# A nanobody against a Verrucomicrobiota tetratricopeptide repeat protein

Target sequence: MTEDELQNLIEDATADYALGETDSALAKLTRASSTAPQSFEAWHALAEVNFSIRQLDAALAAGDRAHALRPTDLFINTTLSRIWMERGDKARAEHYGAQAKIQSWKEQLQNPPEPDARASI

Starting nanobody, numbered sequentially rather than by an antibody scheme: QVQLVESGGGPVEAGGSLRLSCAASGRDVLAVDIAWFRQAPGKEREFLSVLFLPMGLTSIADSVKGRFTMSRDPAKITVYLQMNGLKPEDTAVYYCAAVLSGTPGSPTAPETYTDWGQGTQVTVSS

Folding the sequences together gives this model.
Amino acid sequence: MTEDELQNLIEDATADYALGETDSALAKLTRASSTAPQSFEAWHALAEVNFSIRQLDAALAAGDRAHALRPTDLFINTTLSRIWMERGDKARAEHYGAQAKIQSWKEQLQNPPEPDARASI
Amino acid sequence: QVQLVESGGGPVEAGGSLRLSCAASGRDVLAVDIAWFRQAPGKEREFLSVLFLPMGLTSIADSVKGRFTMSRDPAKITVYLQMNGLKPEDTAVYYCAAVLSGTPGSPTAPETYTDWGQGTQVTVSS
Repeated sequence: MTEDELQNLIEDATADYALGETDSALAKLTRASSTAPQSFEAWHALAEVNFSIRQLDAALAAGDRAHALRPTDLFINTTLSRIWMERGDKARAEHYGAQAKIQSWKEQLQNPPEPDARASI
Repeated sequence: QVQLVESGGGPVEAGGSLRLSCAASGRDVLAVDIAWFRQAPGKEREFLSVLFLPMGLTSIADSVKGRFTMSRDPAKITVYLQMNGLKPEDTAVYYCAAVLSGTPGSPTAPETYTDWGQGTQVTVSS
């Protein structure tokens, strides 16, 4: 699968999801992640769509694959925190939530807020 | 629950461009879906785009596809709507809205969203 074909498949799945066509979105994201197993975006989207329909085991499996590709990603750590909270494992949910908070701090220190034209004075 | 503040509206000539901003803050801000809607005088709110923020993916309404794009600033949790090739019929108040990701309801329906900004006016002159 080419990079363009992968991107189109993920975009098509996202459009399906936005229209409530969840089974079609899952089928496309399953194909994207199985055909391109190094795609962080495919695994993360698969995790989120499974989470939205309360398929927590499938959400966690996909989320763990995305997390392995980008362990410090702010959003995947937030996704995993929410999945573990829904599973009732508060300790694991807090672990991933703390990792997201740490990464948010690091990003702000490395990318300070721009001089603000909106609030300008 | 999140707080949303739109900015970047104003007058623009037909064919011009504007970039709207939606600054999001609050406890759940990393876990929401954020959408743009617009409301022209005497019309109902029209869905334009949604960012499924946790997965970083967007969907754009067909009526504005190719002219409008949605993006984010990861450092500030600011969501943008880039509007190109503006037409007089794009004149409206533009709103951003948010809902906790995974909440039941259509992402294109205004009723799905629980948090709304105050809106920013876009006026496109001929």

All structures and effects on binding described here were inferred by computation, and none was observed experimentally.

## The CDR loops on the target's helices

The first mutant was L57R in CDR2, where the leucine rested on I10 and T14 of the target. It was predicted to bind more weakly than the starting nanobody, which remained the working design. The arginine kept both contacts and added a hydrogen bond to target Q7, so the contacts alone did not explain the decline.

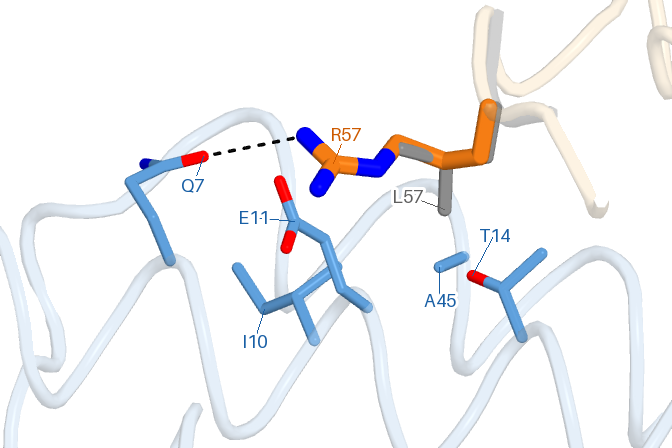
L57R, with the old side chain in gray, the new one in orange, and target Q7, I10, E11, T14 and A45 in blue. These views use one predicted model apiece and draw its polar contacts as dashes; some don't hold up in repeat predictions, and the text doesn't count them.

L30S+G102L combined mutations in CDR1 and CDR3. Binder L30 lay against target L74, F75 and T78, while G102 grazed target S52. The pair was predicted to be severely damaging and was dropped. S30 kept F75 and hydrogen-bonded to T78 but lost L74. L102 met target F51 and S52, and binder P54 came off target E48. Reduced hydrophobic cover, crowding by the new leucine, or both could have been responsible.

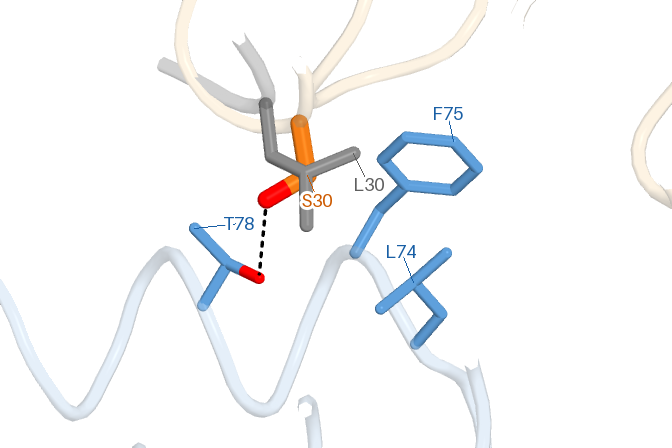
L30S beside target L74, F75 and T78.

In P54V+T108V, the proline being replaced touched target E48 and made a backbone hydrogen bond to target H44, and the threonine only skimmed target A18. The modelled interaction got stronger, and this mutant became the working design. V54 gave up the H44 bond but contacted both E48 and F75. V108 lay on target L19 and formed a backbone-to-backbone hydrogen bond with A18. Binder S101 and G102 also gained hydrogen bonds to target E48 and R54, respectively, while binder A31 and R72 left the target. A better-seated CDR3 may have helped, though the two valines could not be credited separately.

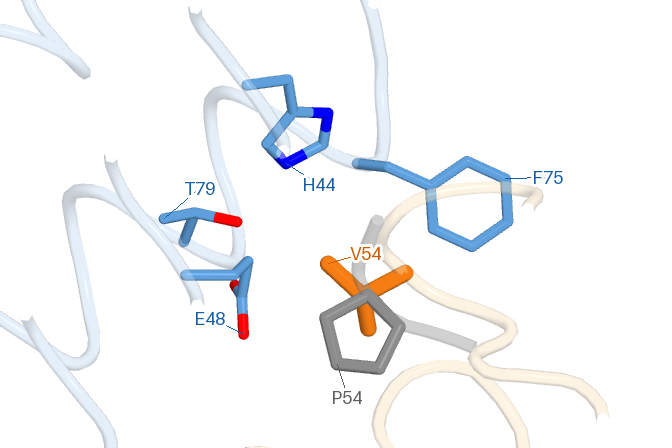
P54V among target H44, E48, F75 and T79.

V54G+L100V shortened two binder side chains: V54, on target E48 and F75, and L100, on target R82. It came out far behind in the prediction and was discarded. G54 recovered the backbone bond to H44 but had nothing to pack with, and V100 hardly reached R82. The newly gained hydrogen bonds from binder S101, G102 and V108 all disappeared. Removing nonpolar bulk probably loosened the fit of the loops.

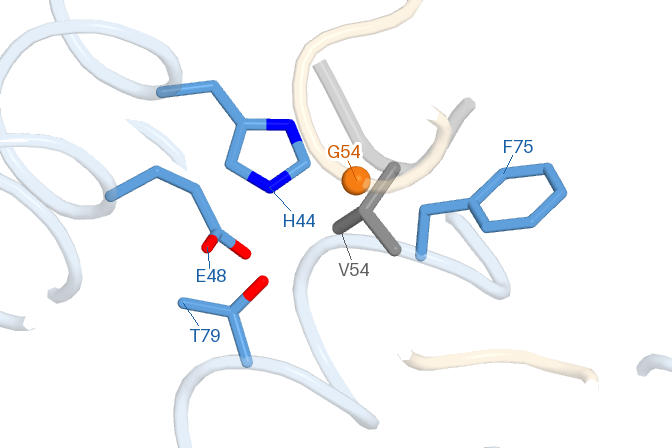
V54G with target H44, E48, F75 and T79.

G102L was then tested alone, replacing a glycine whose backbone hydrogen-bonded to target R54. Predicted binding was much weaker, so the glycine stayed. Leucine again reached target F51 and S52, but the R54 bond was lost, along with binder L100's contact with target R82 and binder S101's bonds to E48 and R82. A bulky side chain with no hydrogen-bonding groups seemed to disturb this polar network, which may also have contributed to the L30S+G102L result.

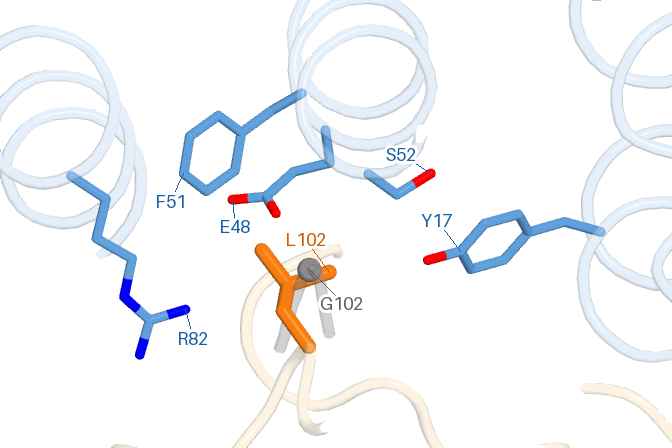
G102L near target Y17, E48, F51, S52 and R82.

## CDR2 and the patches around target T14 and F75

L57R was revisited with V54 and V108 in place. The leucine now touched target I10 and E41 and no longer lay on T14. This time the mutation was predicted to be advantageous, and it joined the working design. Arginine contacted I10 and T14 and hydrogen-bonded to Q7, just as in the first mutant. The difference may have been in what it replaced: a leucine beside an acidic residue was plausibly less well placed than one resting on I10 and T14.

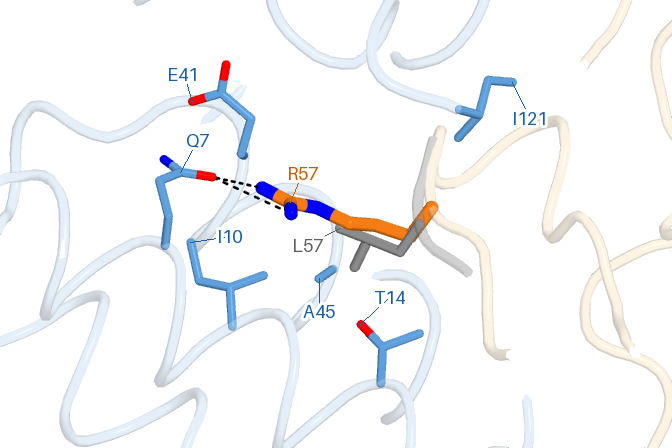
L57R with target Q7, I10, T14, E41, A45 and I121.

L53F+S106N altered binder L53, which leaned on target F75, and binder S106, at the fringe of target A18, L19 and G20. The modelled interaction got weaker, and neither mutation was kept. F53 still touched F75, and N106 remained peripheral. Framework residue A75 picked up target N111, but binder S101 lost its bond to target E48. The larger side chains found no new partners and may have nudged the loops out of position.

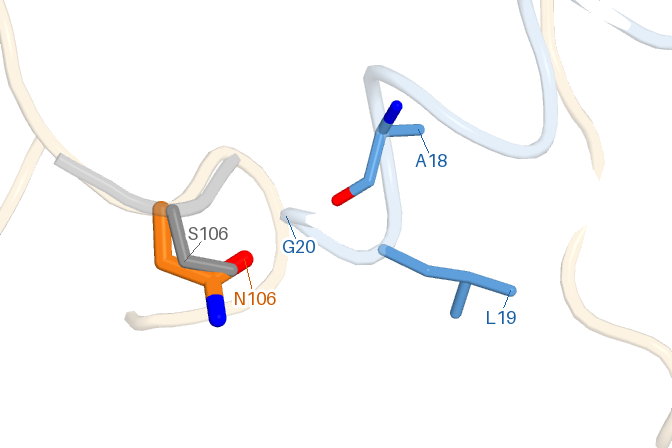
S106N next to target A18, L19 and G20.

R57V replaced the arginine that spanned target Q7, I10 and T14. This mutant was predicted to bind far more weakly, and R57 was retained. Valine reached only T14. Lost reach may have been part of the cost, but the contacts did not establish it as the whole cause, and valine's branching close to the backbone may also have suited the loop poorly.

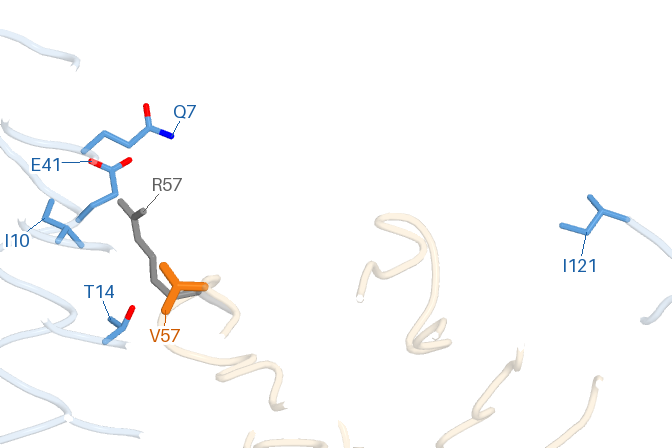
R57V with target Q7, I10, T14, E41 and I121.

F52H+L53I changed adjacent CDR2 residues, with F52 sitting on target T14, Y17 and A18 and L53 on target F75. The prediction put the pair far behind the working design, and it was set aside. No reliable bound arrangement emerged, so new contacts could not be assigned. A more polar ring on a largely nonpolar patch was one possible cause, and the altered branching at position 53 was another.

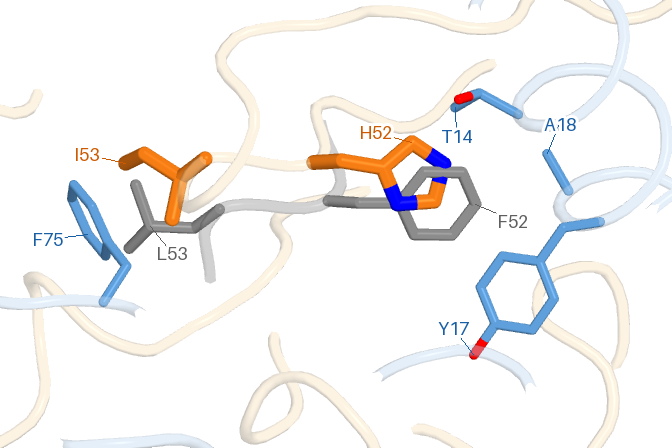
F52H+L53I with target T14, Y17, A18 and F75.

## Around target E48, R82 and the A18 helix end

L100F+S106P involved two marginal CDR3 residues. L100 by now only brushed target R82, and S106 hovered near target A18, L19 and G20. The pair was predicted to be tolerated, with no clear gain, and the working design stood. F100 settled against R82, P106 stayed at the edge, and binder P107 gained target Y17. Extra packing at these margins appeared to be worth little.

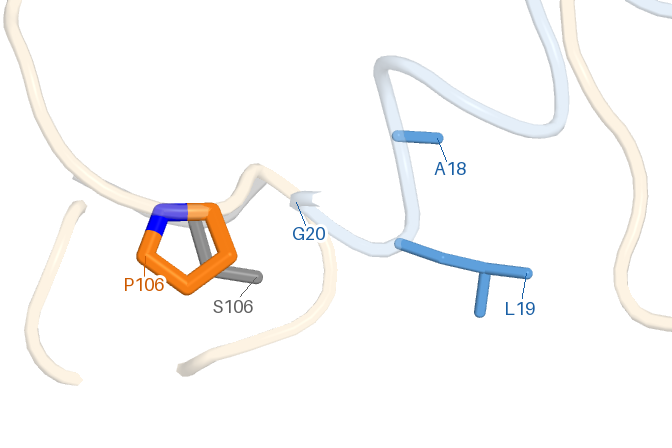
S106P beside target A18, L19 and G20.

V54P+G56R restored the original proline in place of the valine on target E48 and F75, and put arginine at a glycine with no consistent target contact. Predicted binding was essentially unchanged, and the mutant was not adopted. P54 regained the H44 bond, while R56 formed a salt bridge with target D73 and took over the contact with F75. Binder L30 and A31 gained contacts, but binder S101 lost its bond to E48, V108 its bond to A18, and P104 its contact with target R54. Gains in CDR1 and CDR2 may have offset losses in CDR3.

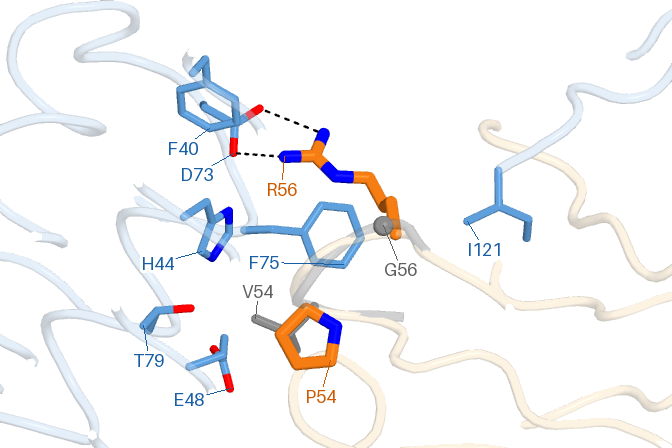
V54P+G56R with target F40, H44, E48, D73, F75, T79 and I121.

G102N placed an amide side chain on the residue whose backbone bonded to target R54. The modelled interaction held about level, and glycine was kept. Asparagine preserved that bond, touched target F51 and S52, and hydrogen-bonded to target R82 and to both the side chain and backbone of E48. Meanwhile, binder S101 lost E48, P104 lost R54, and V108 lost its bond to A18. Unlike leucine, asparagine could join the polar network, although it seemed to exchange interactions more than add them.

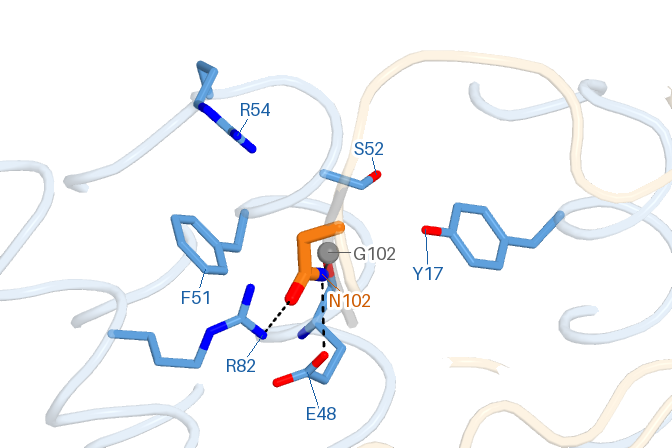
G102N among target Y17, E48, F51, S52, R54 and R82.

G56K+G102R put positive charges at both glycines, the uninvolved G56 and the R54-bonded G102. It was predicted to be heavily damaging and went no further. The model could not place the nanobody with any confidence. Because position 56 had accepted arginine in another combination, suspicion fell more on R102, a long cation near target R54 and R82, but this mutant did not separate the two.

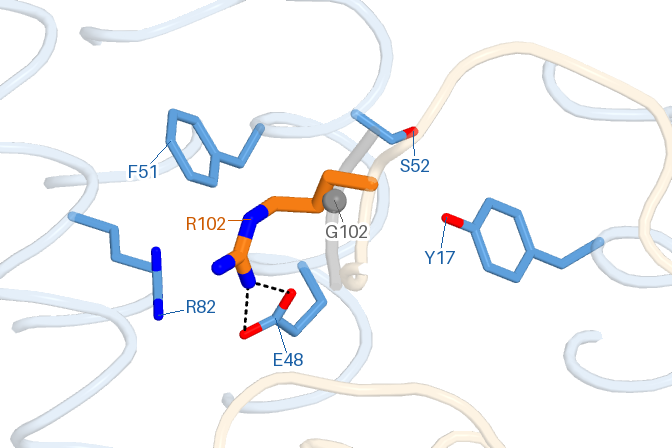
G102R with target Y17, E48, F51, S52 and R82.

S59Y+P107R approached one patch from two loops. Binder S59 made only glancing contact with target T14, A15 and A18, and P107 sat on A18. The mutant was predicted to bind more tightly and became the working design. Y59 spread over A15, A18 and L19. R107 kept the packing on A18 and bonded to it backbone to backbone, and binder S106 also bonded to the A18 backbone. V108's bond there and P104's contact with target R54 were lost. Tyrosine plausibly covered nonpolar surface that serine could scarcely reach, while removing proline freed a backbone NH. Either could have driven the gain.

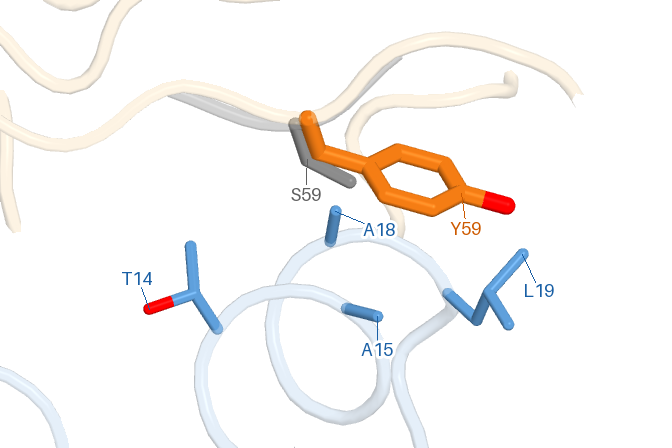
S59Y with target T14, A15, A18 and L19.

S101I replaced a serine that now hydrogen-bonded to target R82 through both its backbone and its side chain. The mutation was predicted to be neutral and was not carried forward. Isoleucine lay against target E48 and R82 without those bonds, while binder D28 gained a salt bridge to R82 and V108 recovered its bond to A18. These replacements apparently made up for the serine.

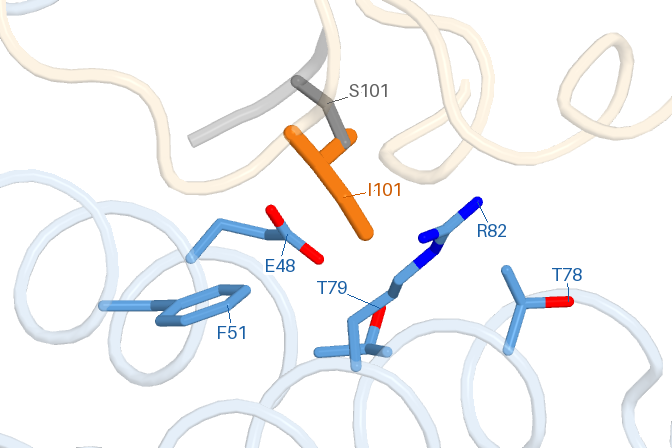
S101I among target E48, F51, T78, T79 and R82.

R57A+S101D removed the arginine on target Q7, I10 and T14 and made the R82-bonded serine acidic. It came out roughly even in the prediction, leaving the working design as it was. A57 touched only T14. D101 kept the backbone bond to R82 and added a salt bridge, though it sat close to the like charge of target E48. Binder V54 gained target H44 and T78. These gains may have compensated for the shorter side chain. Since alanine made the same limited contact as valine had, the Q7 bond was evidently not essential in every setting.

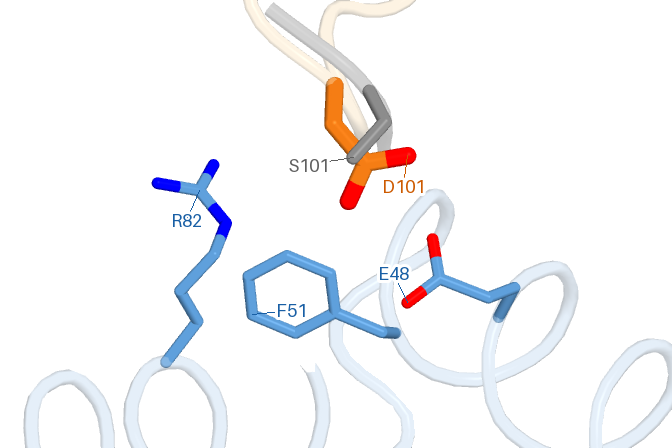
S101D near target E48, F51 and R82.

L53I+G102T introduced β-branched residues at the leucine on target F75 and the glycine bonded to target R54. Predicted binding weakened, and both mutations were dropped. The nanobody shifted on the target, with I53 scarcely reaching F75 and T102 resting on F51 and S52 without the R54 bond. Binder R57, S101 and S106 lost hydrogen bonds to Q7, R82 and A18, respectively. Branching near the backbone at either position could have caused the displacement.

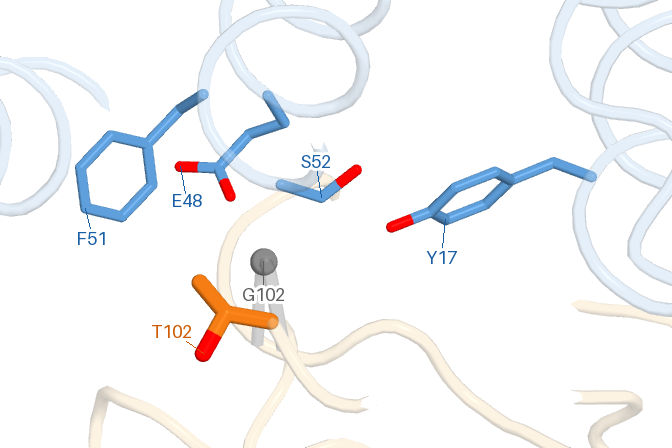
G102T with target Y17, E48, F51 and S52.

## The interface as a whole

The best design carried P54V+L57R+S59Y+P107R+T108V. It was predicted to bind far more tightly than the starting nanobody, with a confidently modelled interface.

Final sequence: QVQLVESGGGPVEAGGSLRLSCAASGRDVLAVDIAWFRQAPGKEREFLSVLFLVMGRTYIADSVKGRFTMSRDPAKITVYLQMNGLKPEDTAVYYCAAVLSGTPGSRVAPETYTDWGQGTQVTVSS

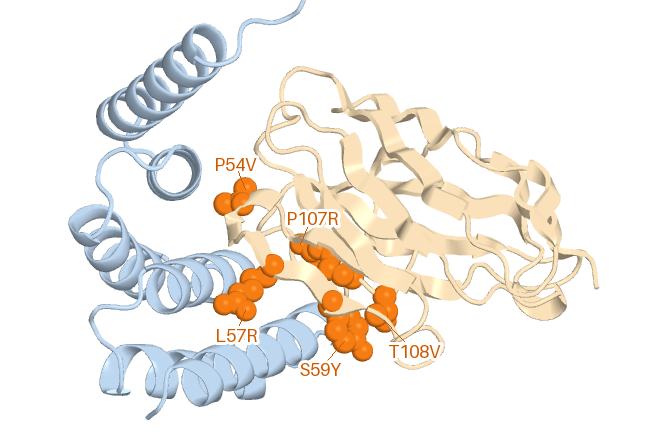
The final complex, with the target in pale blue, the binder in pale orange, and side chains that differ from the start as orange spheres.

The predictions favored nonpolar coverage by CDR2. Binder F52 sat on target T14, Y17 and A18, L53 on F75, V54 on E48 and F75, and the unmutated M55 on Y17, A45 and E48. An aromatic residue at binder position 59 extended this coverage to A15 and L19. Arginine at position 57 reached target Q7, I10 and T14, though its value depended on the rest of the design.

In CDR3, the predictions favored backbone hydrogen bonds: from binder S101 to target R82, from G102 to target R54, and from R107 to target A18, with S106 also bonding to the A18 backbone and V108 covering L19. Position 101 accepted varied chemistry, whereas position 102 did best with glycine or asparagine.

The mutations to avoid, by these predictions, were leucine at binder position 102 and valine at 57. Arginine or threonine at 102, replacements of F52 or L53, and shortening of L30 or of V54 and L100 together also fared poorly, but only as parts of pairs. Throughout, new contacts often brought no predicted benefit when the CDR3 hydrogen bonds were lost in exchange.